# Designing a minibinder for a phage tail protein

Our target is a phage tail protein from Amedibacillus dolichus.

Target sequence: MGAVNASTWTEGVTFVNIPGGGNQKMNLSKGNKKTSTDIYASFVPTKMTALLGNSARLITKSQNLASDWVALSSGKVNYALERGCKKGTTYYSAVKSNTIEWGNNNDVTMDFSADKVL

Starting minibinder: SSDDDEEEARLLRLAYREARVVYRRLLRARRRGDPEGIERAINSLRALFAEIAERQERLRARGVPVDEGIDQAELKRFAARTRRVIREIHRQ

Everything we say about structure and binding comes from computational prediction rather than measurement.

## 1. F49Q and R83Q

We begin with F49Q and R83Q, which together are predicted to diminish binding sharply. In the starting design, F49 on helix 2 rests against target L52. R83 on helix 3 lies along target L51, L52 and W102 and forms a salt bridge with E101. With glutamines, the model cannot place the binder reliably. Losing the ring, the charge or both could be responsible.

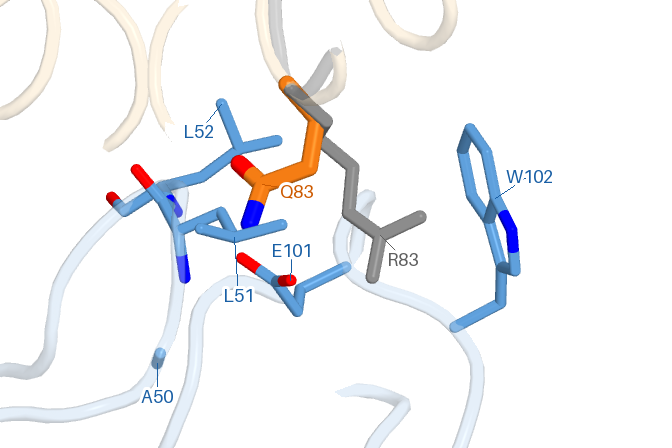
R83Q overlaid on the starting pose near target L51, L52, E101 and W102, with the old side chain gray, the new one orange and target residues blue. In every panel, a dashed line is a polar contact in that particular model; only those that persist from model to model count as bonds in the text.

## 2. A53G

Next comes A53G, and the predicted effect is strongly positive. This helix 2 alanine grazes target N98 and T99, while glycine grazes only N98. Binder A80 and R83 also lose contact with target W102. Glycine usually costs a helix some stability, but removing the methyl group may let this one settle better against the target loop. This mutant becomes the current lead.

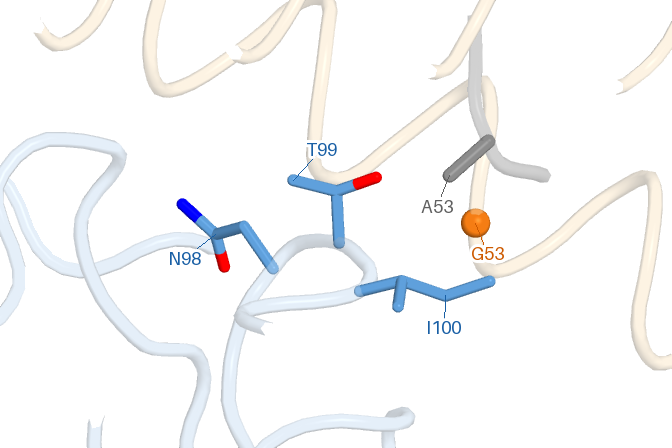
A53G beside target N98, T99 and I100.

## 3. A50T, R83K and I86V

With A50T, R83K and I86V, the design is far less likely to bind, by the model. In the current lead, binder A50 sits against target N98, I86 against target L51, and R83 pairs with target E101. The mutations look conservative, and lysine even keeps the charge, yet no dependable pose emerges. We cannot separate their effects.

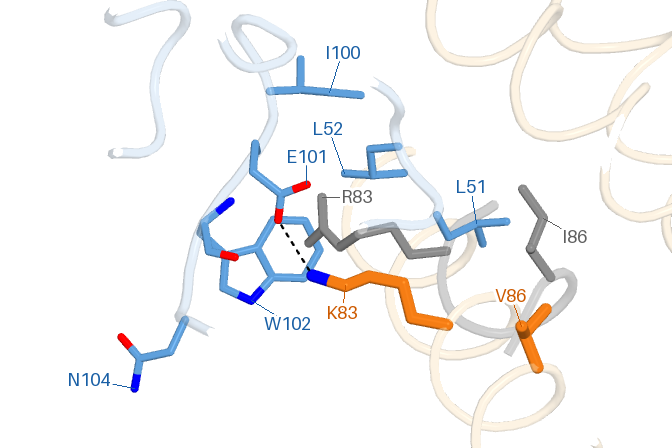
R83K and I86V near target L51, L52 and E101.

## 4. R46Y

R46Y alone is predicted to be severely damaging, and leaves the binder's placement uncertain. R46, on helix 2, hydrogen-bonds to the backbone of target L51 and lies over target L52 and G53, while its own backbone bonds to target N98. Arginine is long, flexible and rich in hydrogen-bond donors. A stiff tyrosine ring probably cannot reach into the loop in the same way.

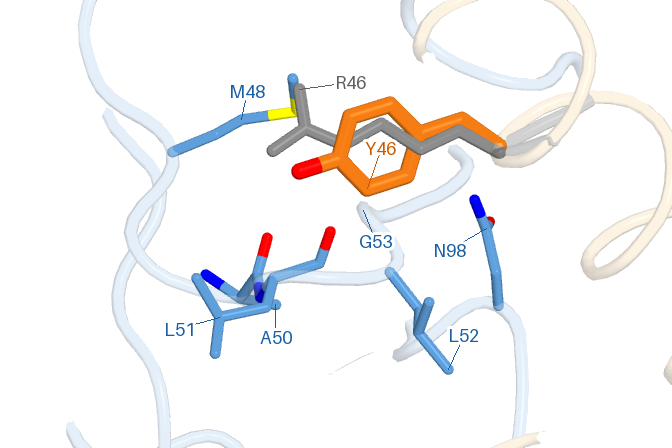
R46Y overlaid on the current lead's pose near target L51, L52, G53 and N98.

## 5. F49Y, E54K and R87Y

The combination of F49Y, E54K and R87Y is predicted to diminish binding. Binder residue 49 keeps target L52 but loses T99, residue 87 still meets target L51, and R83 regains target W102. Meanwhile, the charge reversal at binder 54 removes a salt bridge to target K96. That is a plausible cost, though this mutant does not isolate it.

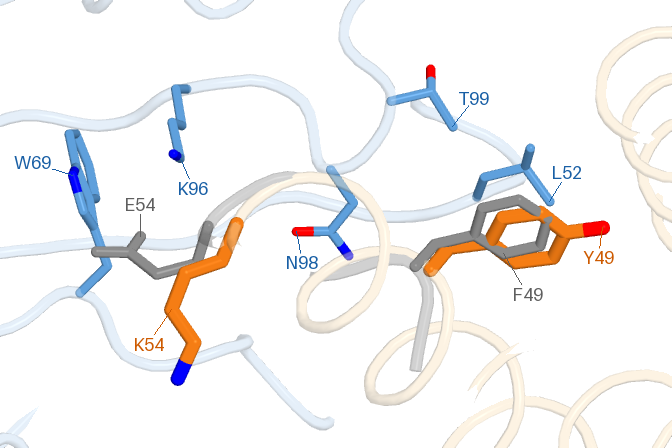
F49Y and E54K near target L52, K96 and T99.

## 6. G37P and T82S

Pairing G37P with T82S is predicted to be advantageous. Position 37, on helix 2, makes no lasting target contact with either residue. On helix 3, serine only brushes target L52, where threonine sat snugly, and binder K76 loses target W102. So the contacts do not explain the gain. Proline might stiffen the start of its helix, but that is conjecture. We carry both mutations forward.

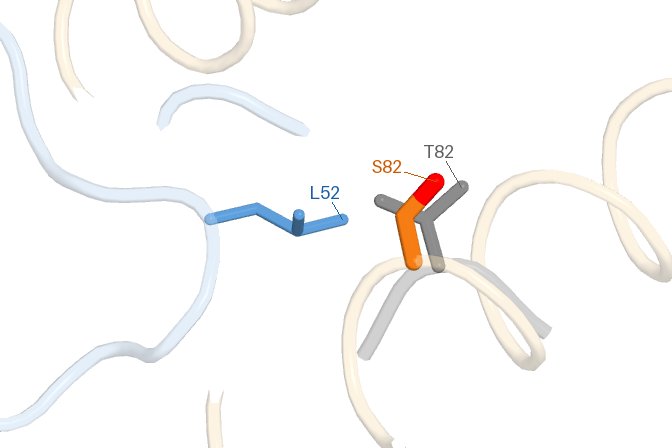
T82S beside target L52.

## 7. L48K, G53A and E57A

For L48K, G53A and E57A, all on helix 2, the predicted effect is strongly negative. Binder position 48 stays clear of the target, and 57 loses a faint contact with target I100. The restored alanine at 53 again grazes target N98 and T99. Mutant 2 makes that methyl group a suspect, although the other mutations may contribute.

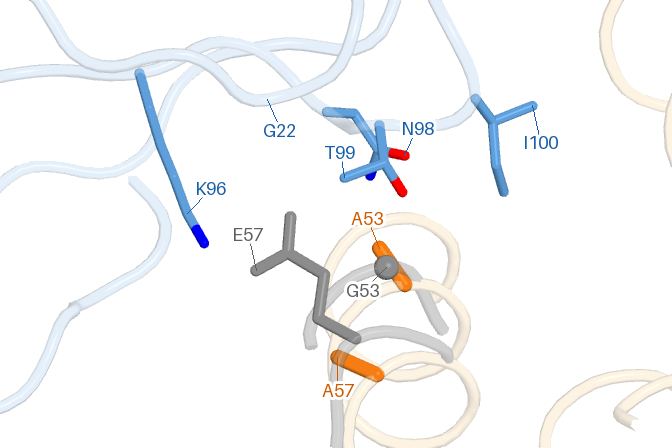
G53A and E57A near target K96, N98, T99 and I100.

## 8. E39R

E39R makes the design less likely to bind, by the model. The glutamate on helix 2 only skims target S74 and G75, whereas arginine makes a hydrogen bond to the S74 backbone. Notice that a new bond does not guarantee a better design. Perhaps another positive charge is unwelcome on this arginine-rich helix, but the contacts offer no explanation.

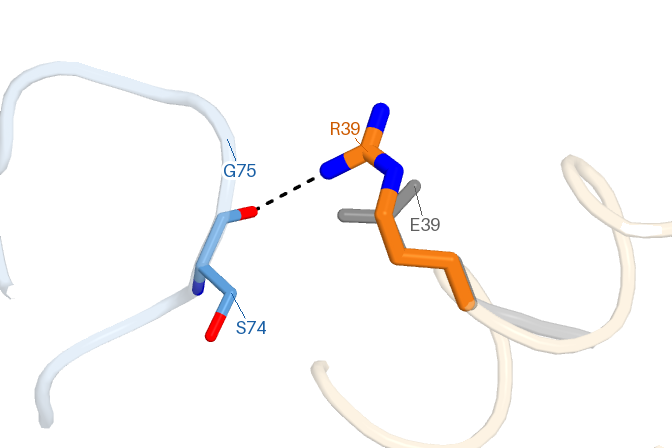
E39R beside target S74 and G75.

## 9. A47L and A79M

Now take A47L and A79M, which are predicted to diminish binding greatly. Binder A47 on helix 2 lightly touches target A71, and A79 on helix 3 does the same with target L52. Once both are enlarged, the model finds no convincing pose. A light contact need not mean spare room, and either side chain might force the surfaces apart.

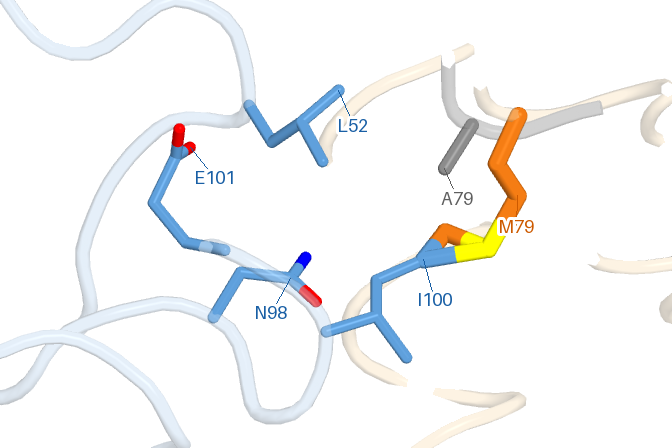
A79M near target L52, N98, I100 and E101.

## 10. G53A and G69L

Combining G53A with G69L is predicted to be very damaging. Binder position 69 lies in a loop and has no persistent target contact either way. Alanine at 53 brushes target N98, T99 and I100, where glycine brushes only N98. Crowding is one reading, but leucine could also strain the binder's loop.

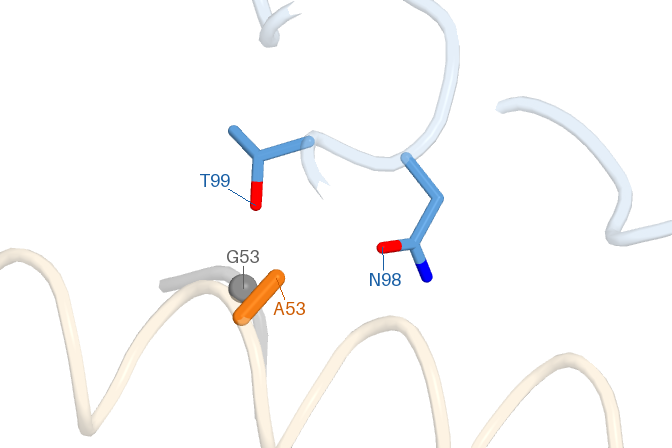
G53A beside target N98 and T99.

## 11. E51K, I52M and K76M

Together, E51K, I52M and K76M are predicted to boost binding. Binder positions 51 and 52, on helix 2, stay off the target before and after. On helix 3, K76 had no stable contact, but methionine now leans against target E101, and binder Q56 gains a contact with target I100. Better packing around this loop may explain the gain, though no single mutation can claim it. All three enter the current lead.

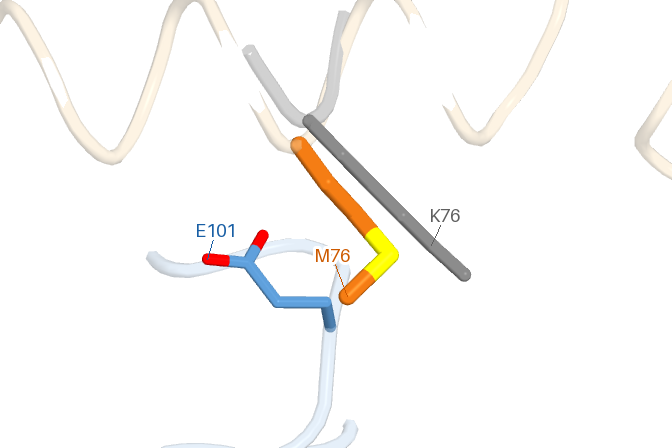
K76M beside target E101.

## 12. G53A

Here is G53A by itself, and the mutant is much less likely to bind, by the model. Both glycine and alanine graze target N98 and I100, but with alanine, binder Q56 loses its contact with I100. This time we can attribute the result to one methyl group. Presumably it keeps helix 2 from seating closely, which also fits mutants 2, 7 and 10.

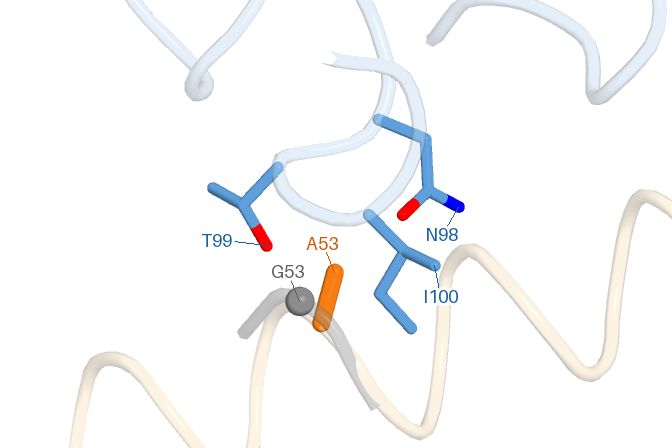
G53A next to target N98, T99 and I100.

## 13. E6D and H90F

E6D with H90F is predicted to be tolerated, with essentially no change. Position 6, on helix 1, does not engage the target. Phenylalanine at 90, on helix 3, makes fuller contact with target L51 than histidine does. The hydrophobic pairing is sensible, but the mutant shows no net benefit, so we keep the current lead.

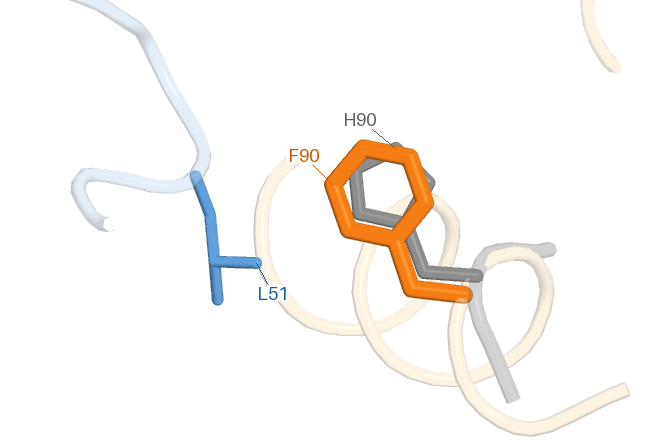
H90F beside target L51.

## 14. D4A, E39R and A79V

The predicted effect of D4A, E39R and A79V is negative. Binder position 4 stays away from the interface, R39 again bonds to the backbone of target S74, and V79 meets target I100. Helix 2 then trades partners: F49 gains target I100, and binder G53 and E57 gain T99, while binder R46 and A50 lose target N98 and Q56 loses I100. E39R was already unfavorable alone, so we cannot simply blame the valine.

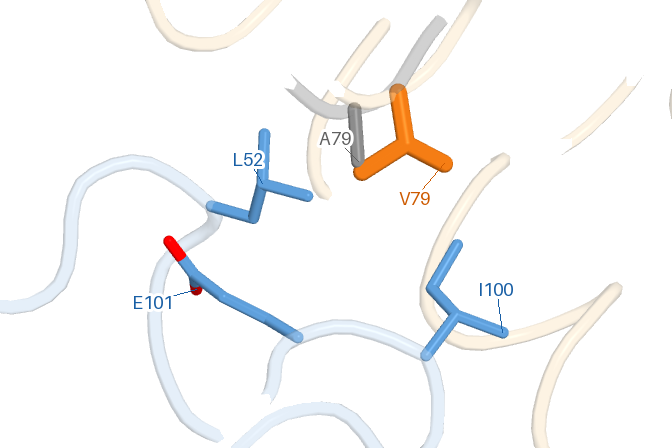
A79V near target L52, I100 and E101.

## 15. G69L and H90F

G69L plus H90F is predicted to be damaging. Binder F90 again covers target L51, and L69 stays off the target. Binder R83 gains a hydrogen bond to the backbone of target I100, while Q56 loses that residue. Since the earlier mutant carrying H90F was neutral, suspicion falls on G69L: the binder's loop may need glycine's flexibility.

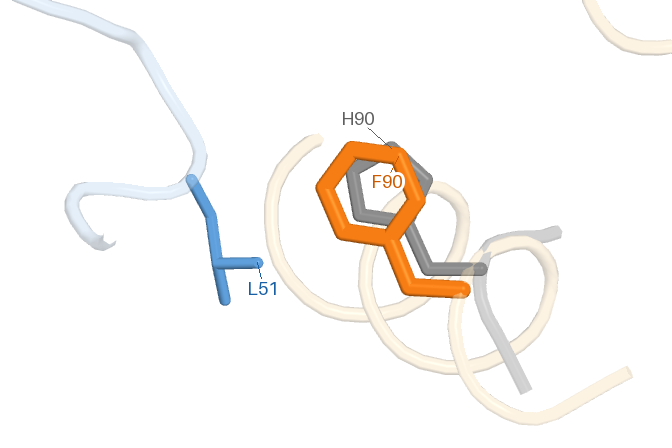
H90F next to target L51.

## 16. A80D

A80D leaves the design about as likely to bind, by the model. Neither alanine nor aspartate at this helix 3 position holds a contact with the target, which probably explains why a charge is tolerated. The current lead stays as it is.

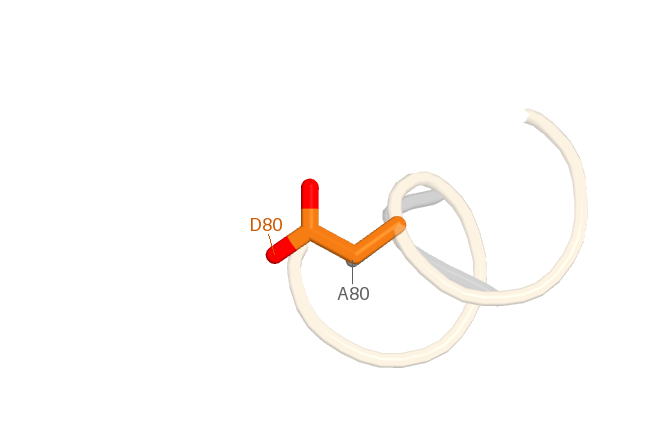
A80D, with no target residue close enough to be drawn.

## 17. L75M, R83I and I86L

On helix 3, L75M, R83I and I86L are predicted to diminish binding drastically, and the pose becomes unreliable. Binder L75 has no lasting target contact in the current lead, but R83 and I86 both press on target L51. Isoleucine at 83 is hydrophobic enough for that leucine, yet cannot form the salt bridge to target E101. That is a likely cost, although the mutations are not separated.

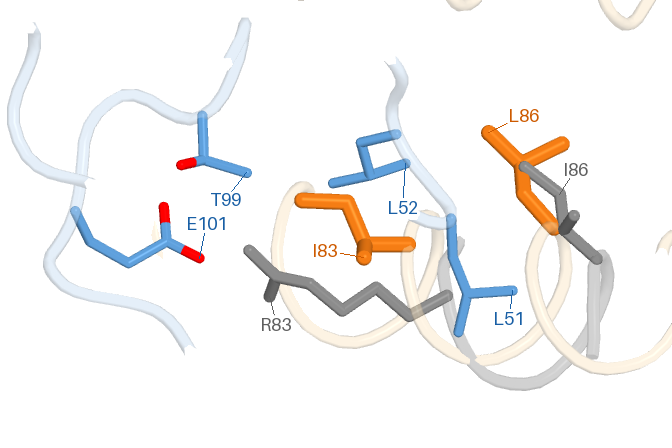
R83I and I86L overlaid on the current lead's pose near target L51, L52 and E101.

## 18. N43Y and R83W

For N43Y with R83W, we see a strongly negative predicted effect. Binder N43, on helix 2, nestles against target S73 and hydrogen-bonds to the S74 backbone, while R83 pairs with target E101. Bulky rings replace both polar side chains, and the model no longer settles on a pose. Either substitution could be the cause.

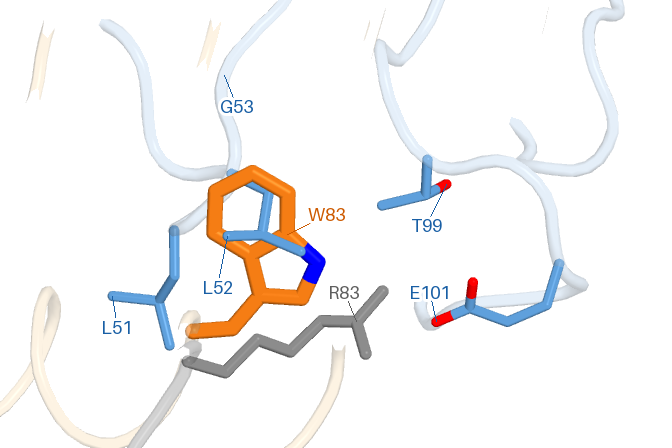
R83W overlaid on the current lead's pose near target L51, L52 and E101.

## 19. R83Y

R83Y on its own is predicted to be highly damaging, again without a trustworthy pose. Arginine offers a long hydrocarbon stem to target L51 and L52 and a charged tip to E101. Tyrosine cannot do both jobs. The mutants carrying glutamine, lysine, isoleucine or tryptophan here also lost their poses, so reach and shape may matter alongside charge.

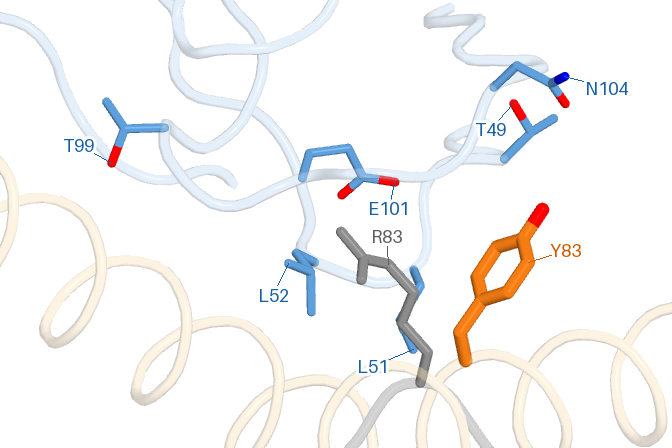
R83Y near target L51, L52 and E101.

## What this target wants

Our best design is mutant 11, which carries G37P, E51K, I52M, A53G, K76M and T82S. It is far more likely to bind than the starting design, by the model, and its interface is predicted with confidence.

Final sequence: SSDDDEEEARLLRLAYREARVVYRRLLRARRRGDPEPIERAINSLRALFAKMGERQERLRARGVPVDEGIDQAELMRFAARSRRVIREIHRQ

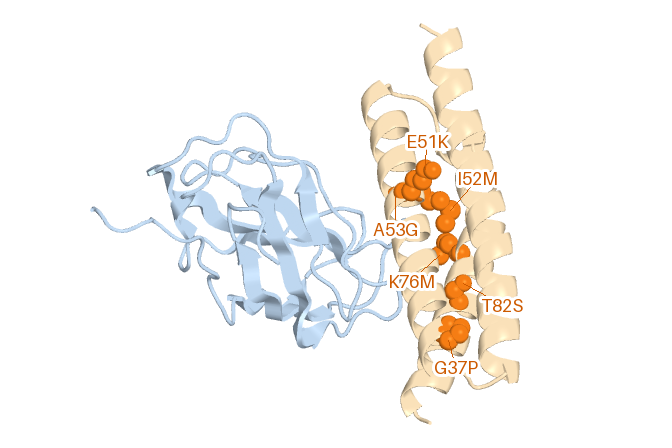
The final complex, with the target pale blue, the binder pale orange and side chains that differ from the start as orange spheres.

The predictions favor a binder that surrounds target L51 and L52 using helices 2 and 3. Two arginines are central: R46 bonds to the backbone of target A50 and L51, and R83 spans both leucines and pairs with target E101. Binder F49, I86 and R87 add nonpolar surface around the leucines, while N43 supplies a compact polar group for the backbone of target S74.

Facing target N98 to E101, the predictions favor glycine at binder position 53, where even alanine is costly. Around it, binder A50 meets target N98, Q56 meets I100 and M76 meets E101, though their individual contributions are untested. An acidic residue also reaches target K96: binder E54 earlier, and E57 in the final design.

The predictions argue against replacing either central arginine or putting arginine at binder position 39. More tentatively, they discourage enlarging binder A47 and A79 or replacing the loop glycine at 69. Extra contacts alone do not make a better design here, and the model seems to favor leaving room for a close fit.